The surface that the binder covers is a patch of helix, strand and loop on a bacterial DNA-binding transcriptional regulator of the MarR family. It runs from the acidic end of one helix to the alanine-rich face of another.

The target sequence is: MDPVQEVERAMIAIRRSQSRRVLSRQADVDPNSVAVLDVIEECEQTGESCTVASVRTALSVDQPRASRLVAKAVEDGFVRREADQHDGRKALLRMTSAGRAALGQVHEVRRQRFAEAMAGWSVREQETFAKLLSRFMDGFAR

The binder is a nanobody (VHH) that begins as: QVQLQESGGGLVQAGGSLRLSCAASGNTDGVYIDGWYRQAPGKEREFVAAIGRSGVTVYADSVKGRFTISRDNAKNTVYLQMNSLKPEDTAVYYCASEVQGYWGQGTQVTVSS

Predicted structure:
Amino acid sequence: MDPVQEVERAMIAIRRSQSRRVLSRQADVDPNSVAVLDVIEECEQTGESCTVASVRTALSVDQPRASRLVAKAVEDGFVRREADQHDGRKALLRMTSAGRAALGQVHEVRRQRFAEAMAGWSVREQETFAKLLSRFMDGFAR
Amino acid sequence: QVQLQESGGGLVQAGGSLRLSCAASGNTDGVYIDGWYRQAPGKEREFVAAIGRSGVTVYADSVKGRFTISRDNAKNTVYLQMNSLKPEDTAVYYCASEVQGYWGQGTQVTVSS
Repeated sequence: MDPVQEVERAMIAIRRSQSRRVLSRQADVDPNSVAVLDVIEECEQTGESCTVASVRTALSVDQPRASRLVAKAVEDGFVRREADQHDGRKALLRMTSAGRAALGQVHEVRRQRFAEAMAGWSVREQETFAKLLSRFMDGFAR
Repeated sequence: QVQLQESGGGLVQAGGSLRLSCAASGNTDGVYIDGWYRQAPGKEREFVAAIGRSGVTVYADSVKGRFTISRDNAKNTVYLQMNSLKPEDTAVYYCASEVQGYWGQGTQVTVSS
């Protein structure tokens, strides 16, 4: 089997598994709210301000869709808006305590699933896979 | 002015139950109470539970399975049912609308061994 062909098949399977599992695991947190929280967390990690435009760009959606996603997350108590001190016309997006708790639970579920998928792998195999996957994703995102 | 009022706190033995209530008073138009927080002496306030307008609930890991948040929309009242209480649940409990920046005065919960 051609290794590139095997990667293609694996990526298709991952995409379908994530769609099905996300829907079936929605009981605690809406997937769209999780997507917004992931964007805010990324902004925190890079030190960048997070706005509706950040959500639009990160999720590759139009402005009305990004606004609706943010509004839903605010309605559910996961996100709050804060006035930008340098531009009062812009709202900065922040996680609430509930948003952080919800995202933390999502991280735990994701990591448990990944650990189960690598059950029986040596530490070296896991480290190599993580490195190669990151390298693949860097090349793929170009 | 809006005030959030907690009630239902008290002293209970470990393994016991309490039910906290939170209601808004004053100009309550548009006020939405969404969560419970707690603060033990010498510690930072921590998140306990939240309920969104759509009915979605979120719990801190330390209380999941033991505590239940609920809302009576007709009374604009939020409840926290606390079962299987442990001494480490001892704290002042606050209700809040974190999104809107409203906080209650707090009610003491003490769980004895």

Numbering is sequential along each chain and follows no antibody scheme. All structures are computed, and changes in binding are judged from those predictions without laboratory measurement.

In the starting complex, CDR2 of the binder meets the acidic end, where Arg53 forms a backbone hydrogen bond with target Glu75 and Ser54 bonds to target Asp76. Further along, Val58 rests on target Phe78, Ala101 and Ala102, and the Tyr59 backbone bonds to target Gln105. Framework Phe47 covers target Ser97, Ala98 and Ala101. In CDR3, Glu98 hydrogen-bonds to target Ser97, while Val99 lies against target Gly77. Each step mutates the incumbent, the best binder design so far.

In step 1, Gly52→Tyr is predicted to be severely damaging. This CDR2 glycine only grazes target Glu75 and Asp76, and with tyrosine the nanobody cannot be placed reliably. There may be no room for a ring so near the acidic end.

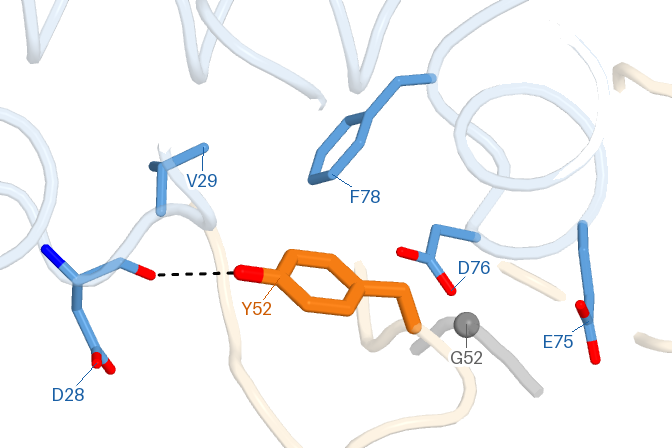
Gly52→Tyr is shown near target Glu75, Asp76 and Phe78, with the old side chain gray, the new one orange and target residues blue. These views use one predicted model apiece and draw its polar contacts as dashes; only those that persist from model to model count as bonds in the text.

Step 2, Gly52→Ser/Glu98→Phe, greatly underperforms the incumbent in silico. No dependable binding mode emerges. Serine may crowd position 52, and phenylalanine cannot reproduce glutamate's hydrogen bonds to target Ser97, but the two effects cannot be separated.

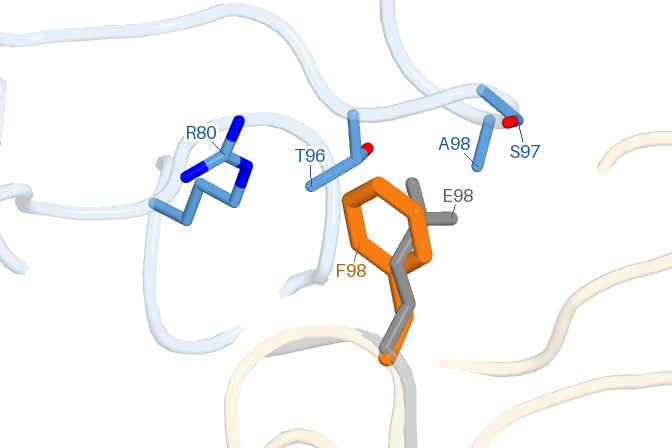
Glu98→Phe is laid onto the earlier design's pose beside target Arg80, Thr96, Ser97 and Ala98.

With Ser54→Val in step 3, predicted binding is much weaker. The arrangement of the complex becomes uncertain, plausibly because valine offers a branched hydrocarbon where serine could donate a hydrogen bond to target Asp76.

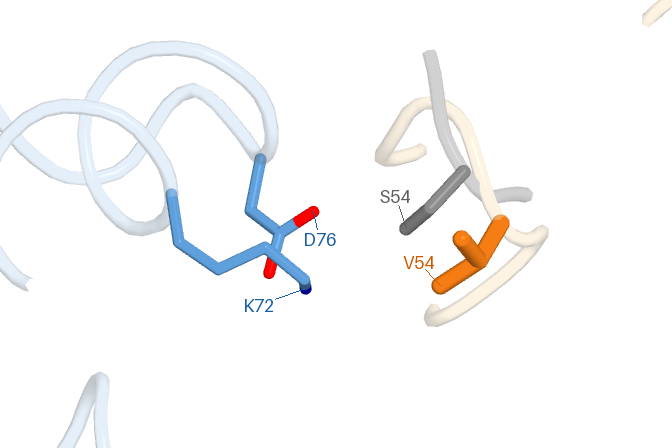
Ser54→Val appears with target Lys72 and Asp76.

In step 4, Val56→Ala/Val99→Ile improves predicted binding, and both mutations are carried forward. Val56 in CDR2 only skims target Asp28 and Phe78, whereas alanine settles against target Asp76. The longer Ile99 trades target Gly77 for Arg80 and Thr96. Elsewhere, Ser54 gains packing and a backbone hydrogen bond with target Glu75, and framework Asp61 bonds to target Gln105, although Glu98 no longer rests on target Thr96. A smaller residue 56 may let CDR2 sit closer, but neither mutation can be credited alone.

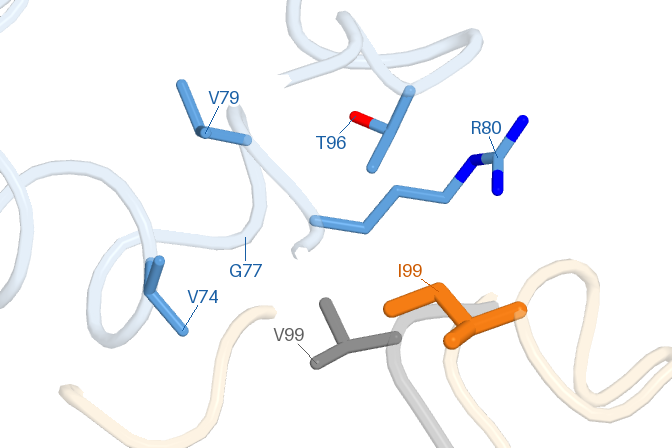
Val99→Ile is drawn among target Gly77, Val79, Arg80 and Thr96.

Gly52→Arg, in step 5, is predicted to destabilize the complex greatly. Glycine's glancing contact with target Glu75, Asp76 and Gly77 gives way to an unresolved pose. A positive charge might suit these acids, but arginine's bulk probably prevails.

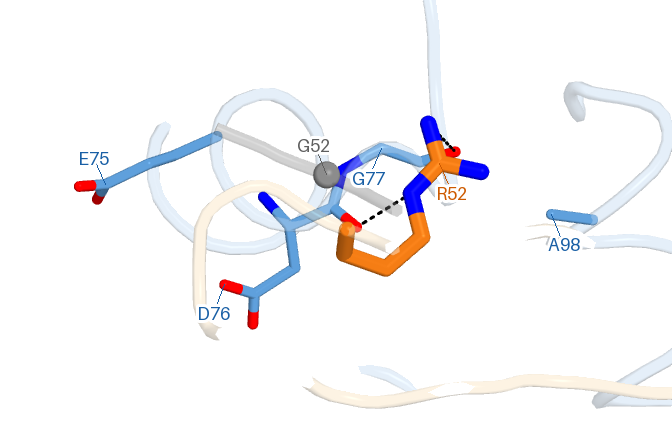
Gly52→Arg is shown with target Glu75, Asp76 and Gly77.

Step 6 introduces Ala50→Ile, and predicted binding is sharply reduced. The CDR2 alanine lightly brushes target Ala98, and the variant has no trustworthy placement. The gap is presumably too narrow for isoleucine.

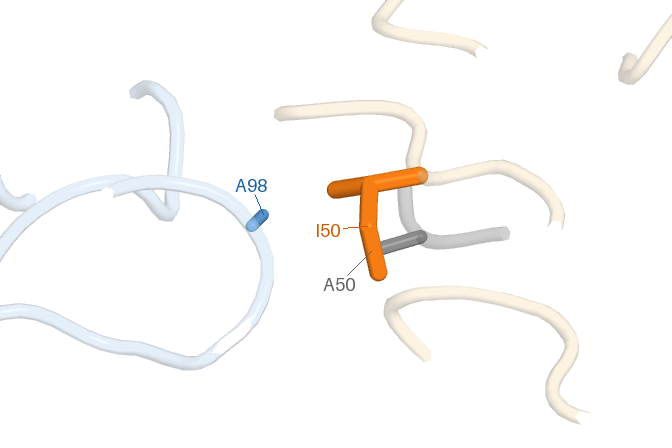
Ala50→Ile appears beside target Ala98.

In step 7, Thr57→Ile outperforms the incumbent in silico and is retained. Neither side chain at this CDR2 position touches the target consistently, so the contacts do not explain the gain.

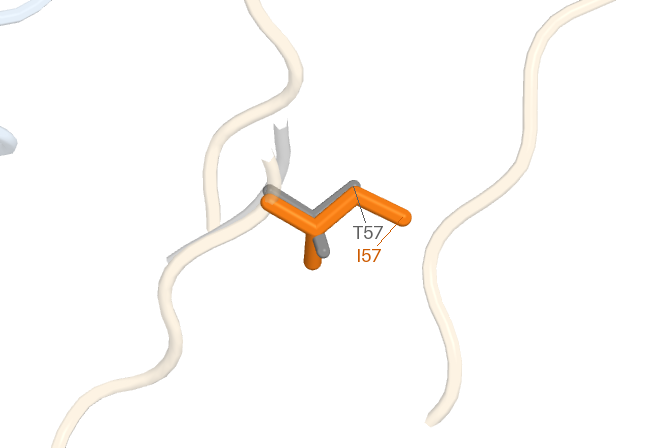
Thr57→Ile is shown with no target residue near enough to draw.

Ala56→Tyr, in step 8, is predicted to be highly damaging. Beyond alanine's contact with target Asp76, the ring reaches target Asp28, Val29, Asp30 and Phe78 and bonds to the Asp30 backbone. However, binder Ser54 loses its packing and hydrogen bonds with target Glu75. The ring seems to lever CDR2 off that anchor, at a cost the added contacts do not repay.

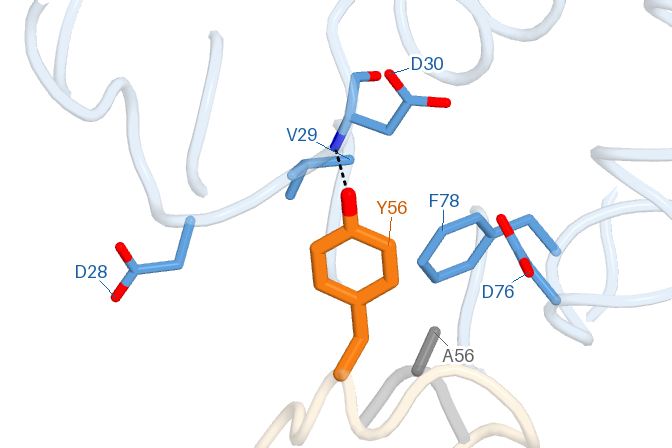
Ala56→Tyr is drawn with target Asp28, Val29, Asp30, Asp76 and Phe78.

Step 9, Ala56→Ser, leaves predicted binding weaker. Both residues lie against target Asp76, so the contacts offer no clear cause. One possibility is that the hydroxyl sheds water without finding a hydrogen-bond partner.

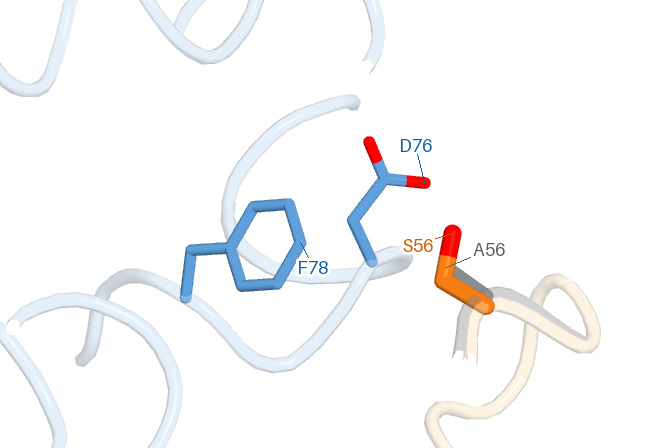
Ala56→Ser appears next to target Asp76 and Phe78.

In step 10, Ala56→Tyr/Ile99→His underperforms in silico by a wide margin. Tyrosine exchanges target Asp76 for Asp28, Val29, Phe78, Ala102 and a hydrogen bond to Gln105, while histidine leaves target Arg80 and Thr96 for Val74 and Gly77. Binder residues 53 and 54 both lose their backbone pairing with target Glu75. Since tyrosine alone is already very costly, histidine's share is unknown.

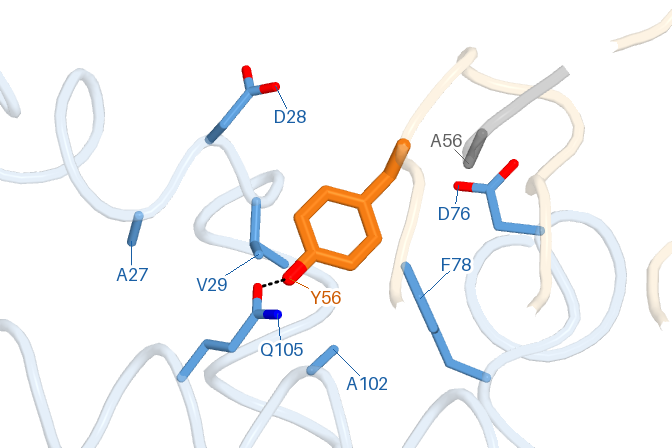
Ala56→Tyr is shown amid target Asp28, Val29, Phe78, Ala102 and Gln105.

With Arg53→Pro in step 11, predicted binding is essentially unchanged, and the incumbent stays. Proline rests against target Glu75 in place of arginine's backbone hydrogen bond, suggesting that neither this bond nor the positive charge is indispensable.

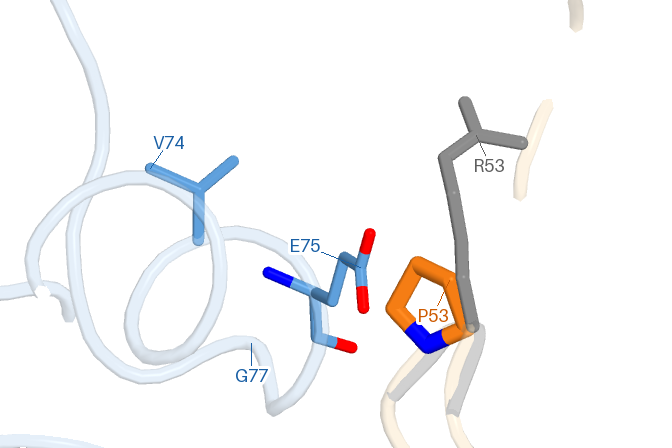
Arg53→Pro is drawn beside target Val74, Glu75 and Gly77.

Ser54→Asn, in step 12, reduces predicted binding. Asparagine keeps the backbone pairing with target Glu75 and the bond to Asp76, but lacks serine's additional hydrogen bond to the Glu75 backbone. The short hydroxyl appears better shaped to bridge the two residues.

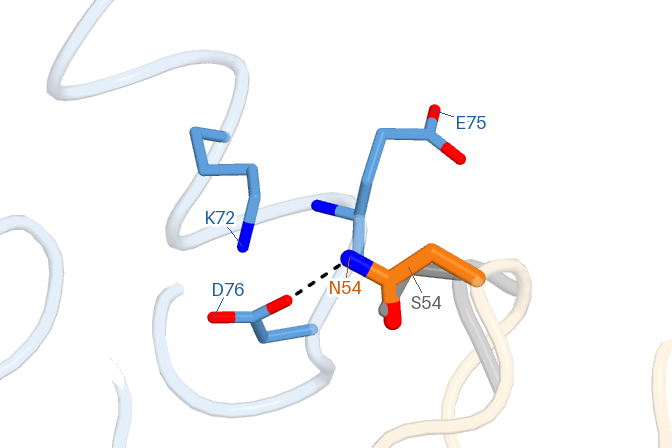
Ser54→Asn appears with target Lys72, Glu75 and Asp76.

Step 13, Glu98→Gly/Ile99→Val, is predicted to destabilize the complex. Glutamate's hydrogen bonds to target Ser97 disappear, and both shortened residues merely skim target Arg80 and Thr96. Binder Tyr37 now meets target Ser97, apparently without making up for the looser CDR3. The loss cannot be assigned to either mutation.

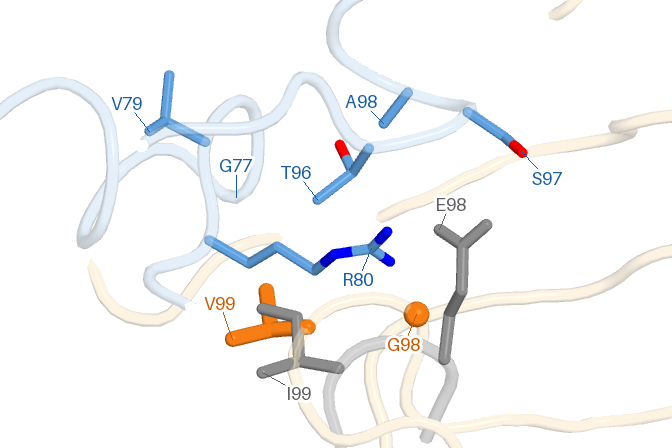
Glu98→Gly/Ile99→Val is shown near target Arg80, Thr96 and Ser97.

In step 14, Gly52→Asn makes predicted binding far weaker. Unlike glycine, asparagine presses on target Asp76 and bonds to its backbone, but binder Arg53 and Ser54 lose their hydrogen bonds to target Glu75. Displacement of the loop by a side chain would fit every variant tried at position 52.

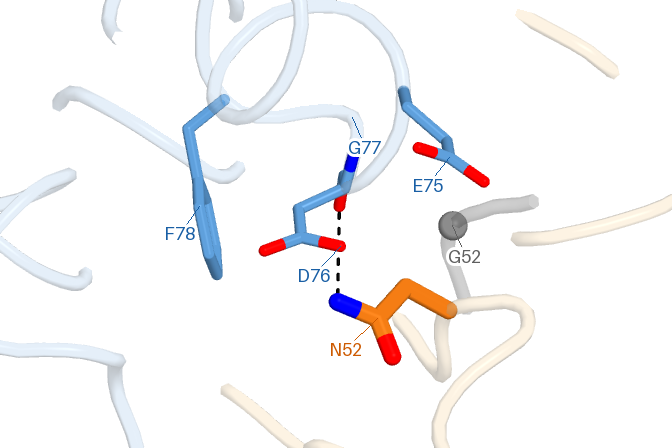
Gly52→Asn is drawn with target Glu75, Asp76, Gly77 and Phe78.

Val58→Ser/Tyr59→Arg, in step 15, underperforms the incumbent in silico. Serine gives up valine's nonpolar contacts with target Phe78, Ala101 and Ala102, instead touching Ala98 and bonding to its backbone. Arg59 preserves the backbone bond to target Gln105. Lost hydrophobic packing is the likelier cause, although neither mutation is tested alone.

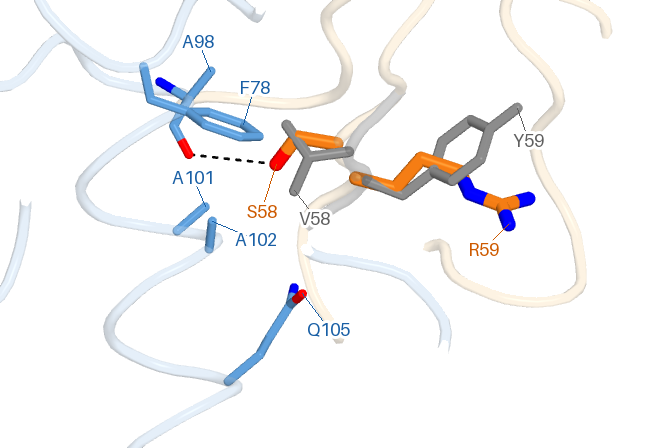
Val58→Ser/Tyr59→Arg appears with target Phe78, Ala98, Ala101, Ala102 and Gln105.

The best design overall carries Val56→Ala/Thr57→Ile/Val99→Ile. Its interface is modelled with confidence, and its predicted binding is much stronger than that of the starting nanobody.

Its sequence is: QVQLQESGGGLVQAGGSLRLSCAASGNTDGVYIDGWYRQAPGKEREFVAAIGRSGAIVYADSVKGRFTISRDNAKNTVYLQMNSLKPEDTAVYYCASEIQGYWGQGTQVTVSS

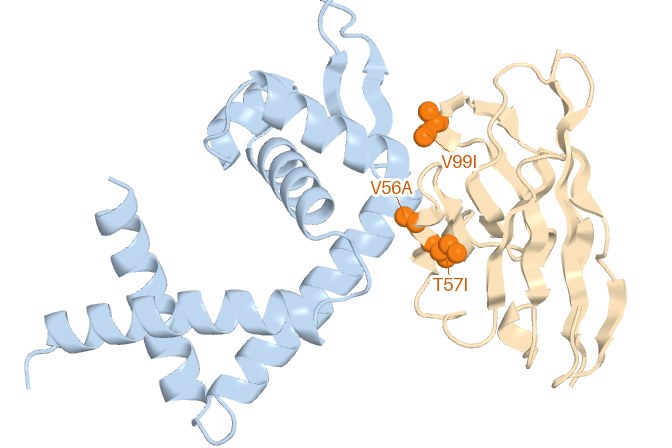
The whole complex shows the target in pale blue and the binder in pale orange, with Val56→Ala/Thr57→Ile/Val99→Ile as orange spheres.

Against this target, the predictions favor a compact CDR2 held close to target Glu75 and Asp76, with glycine at binder position 52, serine's hydroxyl at 54, and alanine at 50 and 56. Nonpolar Phe47 and Val58 cover the target's alanine-rich helix, while the binder's Asp61, Lys64 and Tyr59 backbone bond to target Gln105. In CDR3, on the evidence of paired mutations, they favor a hydrogen-bonding glutamate at 98 facing target Ser97 and isoleucine at 99 against target Arg80 and Thr96. Isoleucine is also preferred at 57, for reasons unexplained, and position 53 tolerates proline. The changes to avoid are added bulk at 50, 52 or 56, replacement of Ser54, and probably polar residues at 56 or 58. New contacts are not predicted to pay when they cost the hydrogen bonds between Ser54 and the backbone of target Glu75.